Interviewer: What is the target, and where does the binder sit?

Designer: It is a polymerase beta nucleotidyltransferase domain-containing protein from the Parcubacteria group, possibly just one domain of it. The binder, a nanobody, covers a strand and the helices and loops around it. All structures and effects here come from computer prediction rather than measurement.

Interviewer: The target sequence is: MSKDKVKKIVCSYAAELKKSNFPFASIFWFGSTAKGLANKFSDIDVAIFSDKLRRFENSSALWMAGSNVDGRIEPHGFTVADFNDKNNPMVNEIKKTGIRIV

The starting nanobody, numbered sequentially rather than by an antibody scheme, is: QVQLVESGGGSVQAGGSLRLSCAASGYTSSIKYIGWFRQAPGKEREGVAALQLGNGMTYYADSVKGRFTVSLDNAKNTVYLQMNSLKPEDTALYYCAAALSMTFRTLRAKYYAYWGQGTQVTVSA

The two are predicted to dock like this:
Amino acid sequence: MSKDKVKKIVCSYAAELKKSNFPFASIFWFGSTAKGLANKFSDIDVAIFSDKLRRFENSSALWMAGSNVDGRIEPHGFTVADFNDKNNPMVNEIKKTGIRIV
Amino acid sequence: QVQLVESGGGSVQAGGSLRLSCAASGYTSSIKYIGWFRQAPGKEREGVAALQLGNGMTYYADSVKGRFTVSLDNAKNTVYLQMNSLKPEDTALYYCAAALSMTFRTLRAKYYAYWGQGTQVTVSA
């Protein structure tokens, strides 16, 4: 799957979250598909930064939005405080190699 | 960073019990889950159980439901895996791990950023 096709899928995911009125500060596309290292079975990793994600119960919306767009979408929820956590290696990876969608 | 230390592994006969401990230290405020994983010789690492910090929700692989229980001691920053009715197929190196993102796929190793060194569990017939 081309990066252009995957990017369109991720943009559709961001639009789905907006349509559902889920508040977020930013959304990043990351992982193997963002790095051009994916095959057709790869997950599409998406990071969502939102203070709604301090509570697990609010993360179900991320999953529902993903399944409405493309079943390969793998959402990762973070708080805004997590984004500023220099000791979080996952956030560091997102900042280094991820692509900000919104 | 986050350091995770497992203990409590050992040898036990089938039907027996063991309790594993995972002591977390260092910068633990961004941890969303503590998970237990295991790897038997010649097999891939598999998720066994997970505990969400904050709300206490627990998750189990089908192969261990009803036999294993994960719990938290907040005062000690320690997560336990109580393993009852052990079977020879439970023999593996057991790891605790920490996840830093919220996901419904709580038993997938890719979501875990920090890993302990592992503790061996051996269950004899």
């Amino acid at each position: 799957m081309s990066k252009d096709k995957v990017k369109k899928i991720v943009c559709s995911y961001a639009a789905e979250l907006k349509k559902s009125n889920f508040p977020f500060a930013s959304i990043f596309w990351f992982g193997s598909t963002a790095k051009g290292l994916a095959n057709k079975f790869s997950d599409i990793d998406v990071a969502i930064f939102s203070d709604k994600l301090r509570r697990f119960e609010n993360s179900s919306a991320l999953w529902m939005a993903g399944s409405n767009v493309d079943g390969r979408i793998e959402p990762h929820g973070f708080t805004v405080a997590d984004f500023n956590d220099k000791n979080n290696p996952m956030v560091n990876e997102i900042k280094k190699t991820g692509i900000r969608i919104v | 960073q986050v350091q995770l230390v497992e203990s409590g592994g050992g040898s036990v006969q089938a039907g027996g019990s063991l309790r594993l401990s995972c002591a977390a230290s260092g910068y633990t405020s961004s941890i969303k889950y503590i998970g237990w994983f295991r790897q038997a010789p010649g097999k891939e690492r598999e998720g066994v159980a997970a505990l969400q910090l904050g709300n206490g929700m627990t998750y189990y692989a089908d192969s261990v439901k009803g036999r294993f229980t994960v719990s938290l001691d907040n005062a000690k920053n320690t997560v336990y895996l109580q393993m009852n009715s052990l079977k020879p197929e439970d023999t593996a190196l057991y790891y605790c791990a920490a996840a830093l993102s919220m996901t419904f796929r709580t038993l997938r190793a890719k979501y875990y950023a920090y890993w302990g060194q592992g503790t061996q569990v051996t269950v004899s017939a």

How do they meet?

Designer: Mostly through the binder's CDR3. Its M102 forms a backbone hydrogen bond with target G77, its S101 hydrogen-bonds to target H76, and its R105, R108 and K110 pair with acidic side chains. CDR1 reaches target D82, D85 and N87, while CDR2 meets target F56.

Interviewer: Take the replacement Y33V, in CDR1. Is predicted binding preserved?

Designer: Yes, essentially. The tyrosine only grazes target F56, and valine has no steady contact, so there seems little to lose. Small contact shifts elsewhere bring no net gain, and the starting design remains the current lead.

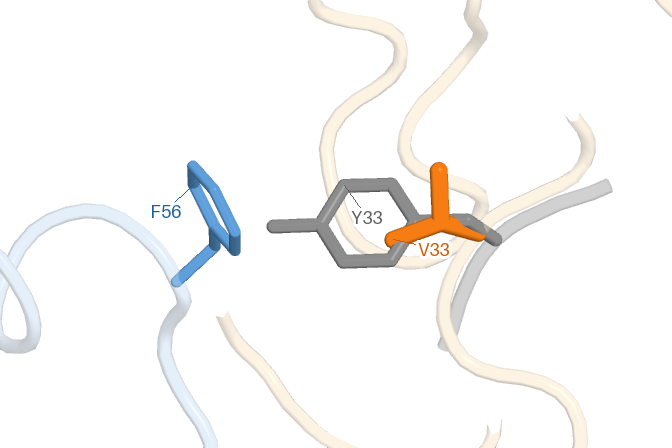
Y33V near target F56, with the old side chain gray, the new one orange and target residues blue. Throughout, dashed lines are the polar contacts of just the one model drawn; the discussion ignores those that don't recur across predictions.

Interviewer: After S101R, in CDR3, how well is it expected to bind?

Designer: Probably far less well. Serine hydrogen-bonds to target H76 and nestles against it and F78. With arginine, the binder cannot be placed reliably, so I can only infer that a long, charged side chain doesn't fit there.

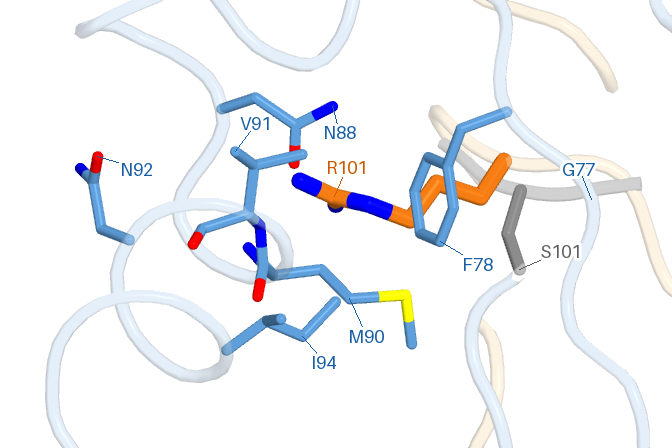
S101R laid onto the earlier pose, near target G77, F78 and M90.

Interviewer: Would Y27T, in CDR1, disrupt binding?

Designer: No, predicted binding looks undisturbed. Tyrosine rests against target D85 and N87, while threonine reaches only N87. The ring appears dispensable, but removing it gains nothing, so the current lead stands.

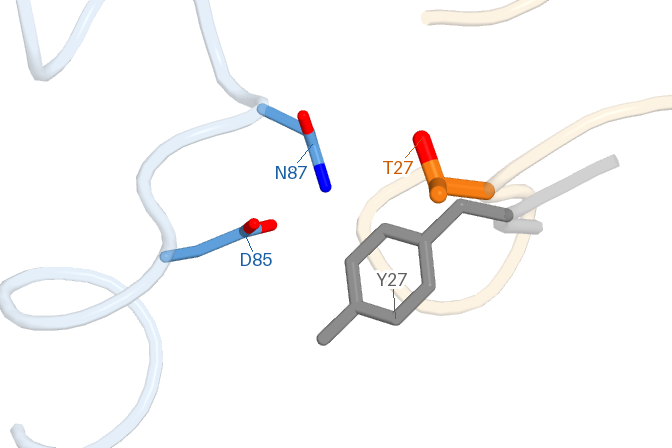
Y27T beside target D85 and N87.

Interviewer: Is the A113Y variant, changed in CDR3, predicted to bind weaker than the current lead, or stronger?

Designer: Much stronger, the prediction says. Alanine has no lasting contact, whereas tyrosine lies against target P89 and M90. Proline and methionine offer nonpolar surfaces that suit an aromatic ring, and covering them plausibly explains the gain. This becomes the current lead.

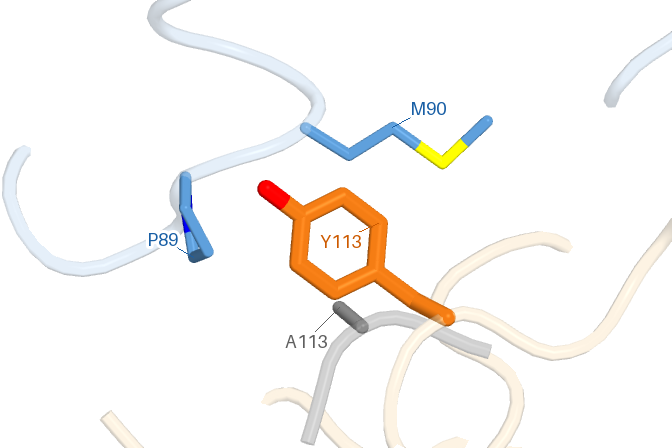
A113Y beside target P89 and M90.

Interviewer: Is binding preserved with S101V+Y114K, both in CDR3?

Designer: No, it is predicted to fall sharply, with no dependable pose. In the current lead, S101 hydrogen-bonds to target H76 and touches F78 and M90, while Y114 just brushes target P89. Valine cannot make that hydrogen bond, and lysine brings charge near a nonpolar patch. Either could be responsible.

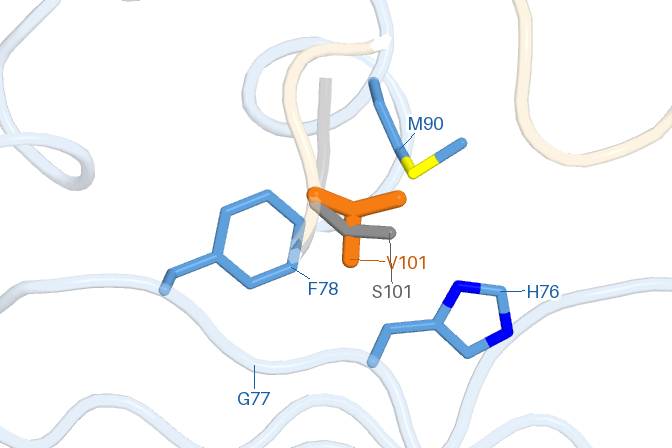
S101V with target H76, G77, F78 and M90.

Interviewer: After Y111N, also in CDR3, how well is it predicted to bind?

Designer: Probably better than before. Asparagine keeps tyrosine's hydrogen bond to target E74 but leaves H76, which binder T103 now touches. Binder K110 loses its salt bridge to target D45. Perhaps the smaller side chain lets the loop settle more comfortably against the strand. This is now the current lead.

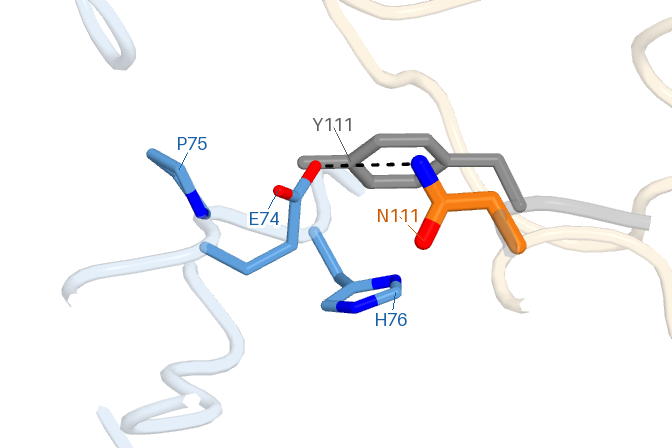
Y111N beside target E74, P75 and H76.

Interviewer: Would M57S, in CDR2, disrupt binding?

Designer: No, modelled binding holds level. Neither side chain makes steady contact with the target in this comparison, which may be why size matters little. Methionine stays.

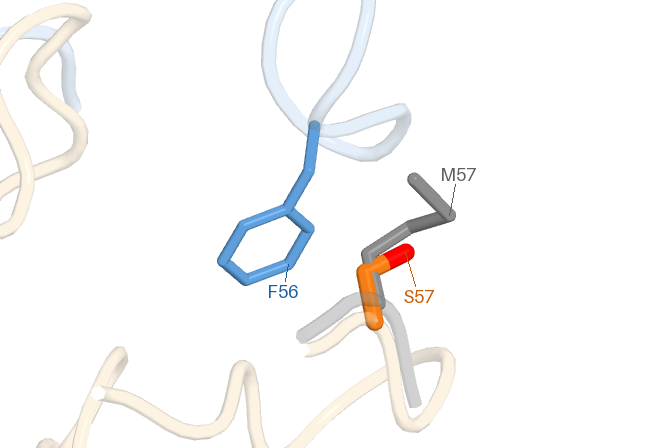
M57S near target F56.

Interviewer: With N55D, also in CDR2, is predicted binding weaker or stronger?

Designer: Probably neither. Asparagine skims target F56, and aspartate skims F56 and R55, while binder T106 gains contact with that phenylalanine. Acid near arginine might sound attractive, but no salt bridge appears. The current lead is unchanged.

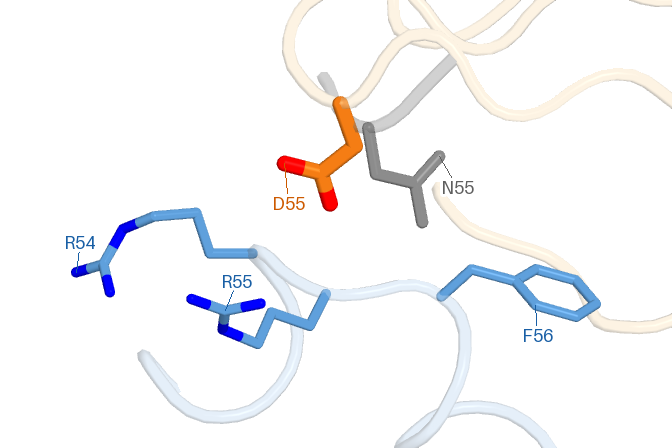
N55D near target R54, R55 and F56.

Interviewer: Is binding preserved with Y113E?

Designer: No, the prediction shows a large loss and no trustworthy placement. Glutamate removes the ring covering target P89 and M90 and offers them a charge instead. Together with the gain over alanine, that suggests this patch favors a broad, largely nonpolar partner.

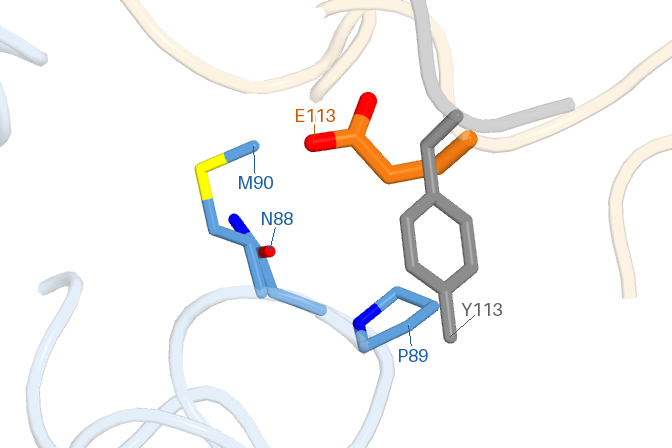
Y113E with target N88, P89 and M90.

Interviewer: After F104W, in CDR3, how well is it expected to bind?

Designer: Probably about as well as before. Phenylalanine leans on target S60 and W63, and tryptophan keeps only W63. Either ring seems an adequate partner for that aromatic side chain, and phenylalanine stays.

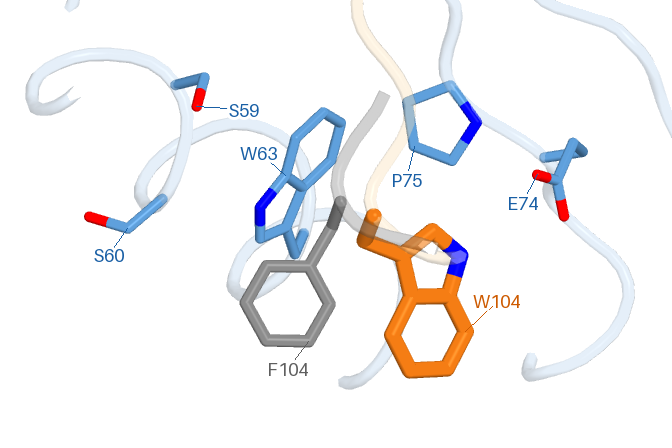
F104W near target S59, S60 and W63.

Interviewer: Would Y27S disrupt binding?

Designer: No, it is expected to change little. Serine keeps the contact with target N87 but gives up D85, including a hydrogen bond that tyrosine makes in the current lead. Binder L100 meanwhile gains a backbone hydrogen bond to target N88. As with threonine, a small residue seems enough, though it isn't carried forward.

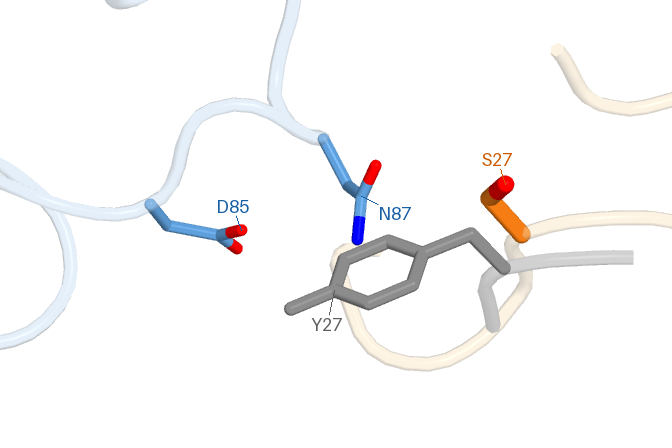
Y27S beside target D85 and N87.

Interviewer: Is the S101R+Y113G variant predicted to bind weaker or stronger?

Designer: Far weaker, by the prediction, and the pose becomes too uncertain to read. The pair removes serine's hydrogen bond to target H76 and tyrosine's cover over target P89 and M90. S101R alone is already damaging in the starting design, so glycine's share is unknown.

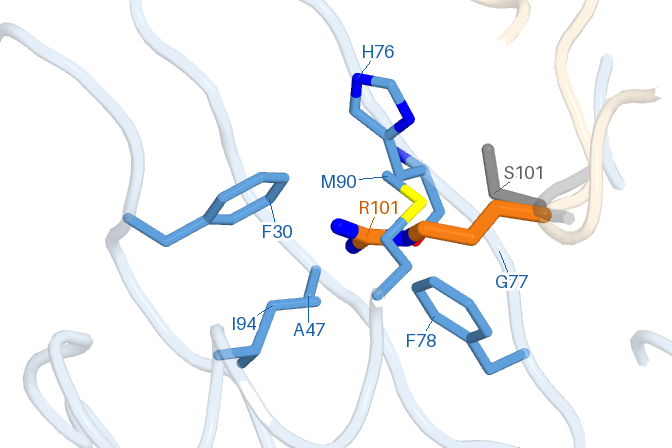
S101R laid onto the earlier pose, among target H76, F78, M90 and I94.

Interviewer: Is binding preserved with S30I+M102Y, in CDR1 and CDR3?

Designer: Preserved and improved, by the prediction. Isoleucine touches target N88, as serine does. Tyrosine keeps methionine's backbone hydrogen bond to target G77, while its side chain rests on target L53 instead of F56. A ring against leucine is a reasonable nonpolar match, but neither replacement is seen alone, so the credit belongs to the pair. Both enter the current lead.

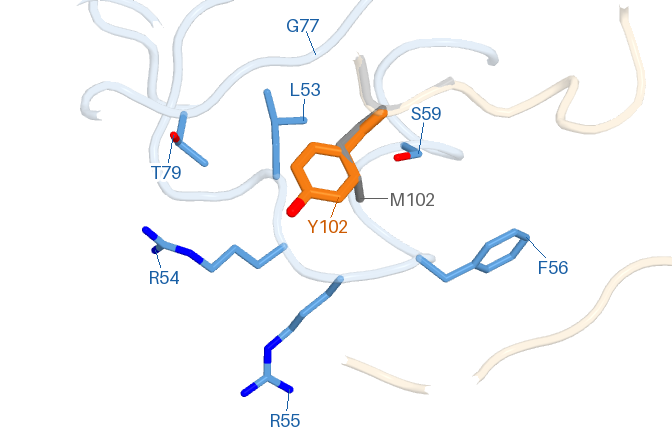
M102Y near target L53, F56 and G77.

Interviewer: After N55D on this background, how well is it predicted to bind?

Designer: Probably about the same. Asparagine lightly touches target R54, and aspartate lightly touches R54 and F56. Again no salt bridge forms with a nearby arginine, so the position seems peripheral. Asparagine stays.

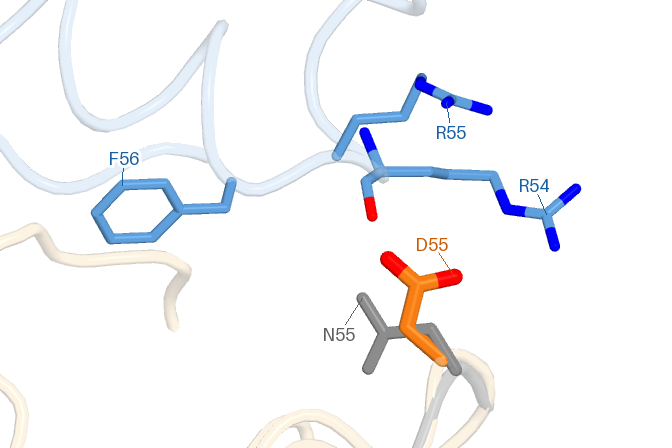
N55D near target R54, R55 and F56.

Interviewer: Would Y59I, in CDR2, disrupt binding?

Designer: No, computed binding is about equal. Both side chains lie against target F56, suggesting that an aliphatic surface serves as well as a ring. Binder R108 loses some contact with target E74 at no evident cost. The current lead stands.

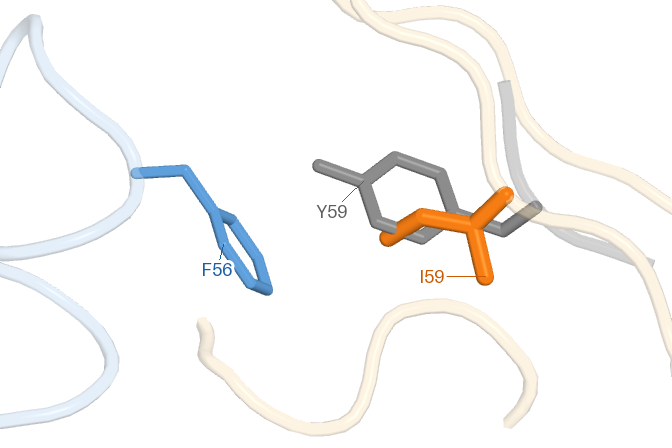
Y59I beside target F56.

Interviewer: With Y102R, is predicted binding weaker or stronger?

Designer: Weaker, most likely. Arginine keeps tyrosine's contacts with target L53 and G77, and adds contact with F56, a hydrogen bond to the L53 backbone and a salt bridge to D82. Those gains don't explain a decline. Partly burying a charge may be costly, and elsewhere binder T103 leaves target H76 while binder R108 loosens against target E74. Tyrosine stays.

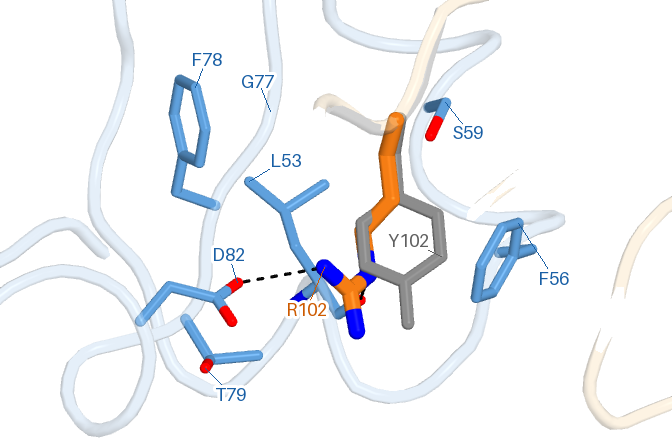
Y102R among target L53, F56, G77 and D82.

Interviewer: Is binding preserved with Y33P?

Designer: No, predicted binding is reduced. Tyrosine only grazes target S59, and proline has no steady contact. Since valine is tolerated in the starting design, I suspect proline's backbone constraint more than the missing ring. Contacts do rearrange: binder T103, for instance, trades target H76 for a hydrogen bond to E74. The replacement is dropped.

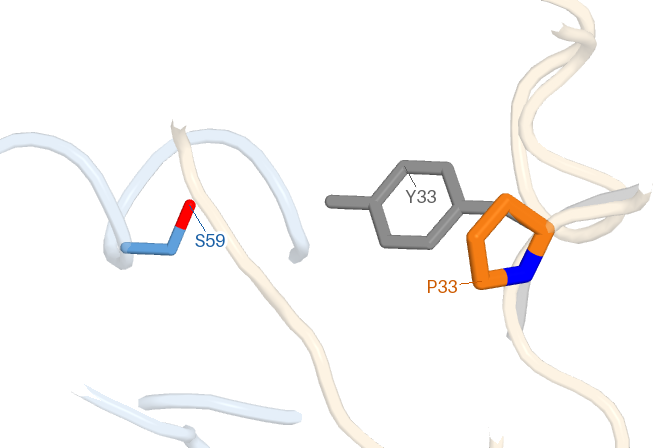
Y33P near target S59.

Interviewer: After Y102T+N111T, how well is it expected to bind?

Designer: Probably less well. T102 keeps the backbone bond to target G77 but no longer reaches L53. T111 touches target E74 and H76, yet lacks asparagine's hydrogen bond to E74. Either loss could matter, and this trial cannot separate them. The current lead holds.

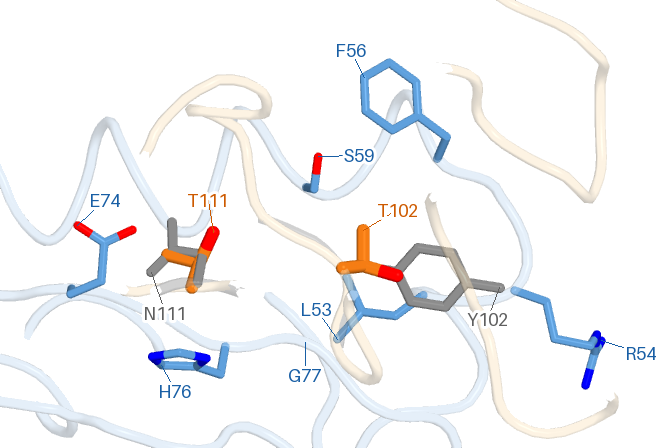
Y102T+N111T with target L53, E74, H76 and G77.

Interviewer: Would L100M+N111Y, both in CDR3, disrupt binding?

Designer: Yes, severely, according to the prediction. Leucine touches target P89 and M90, whereas methionine keeps only M90. Tyrosine keeps the hydrogen bond to target E74, adds one to the P75 backbone and returns to H76, which binder T103 leaves. Binder K110 regains its salt bridge to target D45. Reversing the helpful Y111N probably contributes despite those extra bonds, but methionine's share is unknown. Neither is kept.

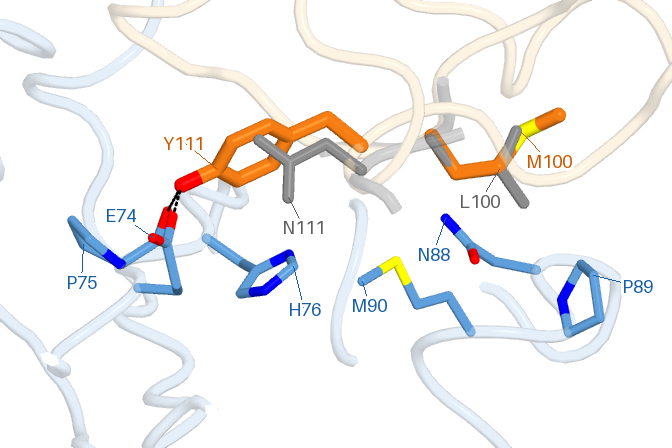
L100M+N111Y with target E74, P75, H76, P89 and M90.

Interviewer: Which design comes out best overall?

Designer: The one carrying S30I+M102Y+Y111N+A113Y. It has a confidently modelled interface, in which binder Y113 also hydrogen-bonds to target E93, and is predicted to bind far better than the start.

Its sequence is: QVQLVESGGGSVQAGGSLRLSCAASGYTSIIKYIGWFRQAPGKEREGVAALQLGNGMTYYADSVKGRFTVSLDNAKNTVYLQMNSLKPEDTALYYCAAALSYTFRTLRAKNYYYWGQGTQVTVSA

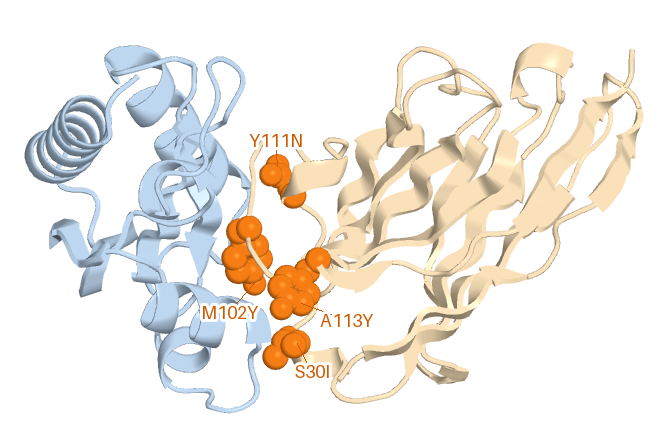
The final complex, with the target pale blue, the binder pale orange and the side chains that differ from the start as orange spheres.

Interviewer: So what does this target want from a binder?

Designer: The predictions favor a CDR3 fitted closely to the target's E74 to F78 strand, with nonpolar cover on either side. In the binder, that means tyrosine at 113 over target P89 and M90, a small serine at 101 bonding to target H76, and a compact asparagine at 111 bonding to target E74. Position 102 bonds through its backbone to target G77, and its tyrosine, favored together with I30, reaches target L53. Either aromatic tried at 104 suits target W63. Binder L100 and the salt bridges from K32, R105 and R108 remain in the interface, though none is tested alone.

Binder positions 27, 55, 57 and 59 tolerate the replacements tried without benefiting. The predictions argue against arginine at 101 or 102, glutamate at 113, proline at 33 and a return to tyrosine at 111. On this surface they appear to reward close fit and nonpolar cover more than added charge.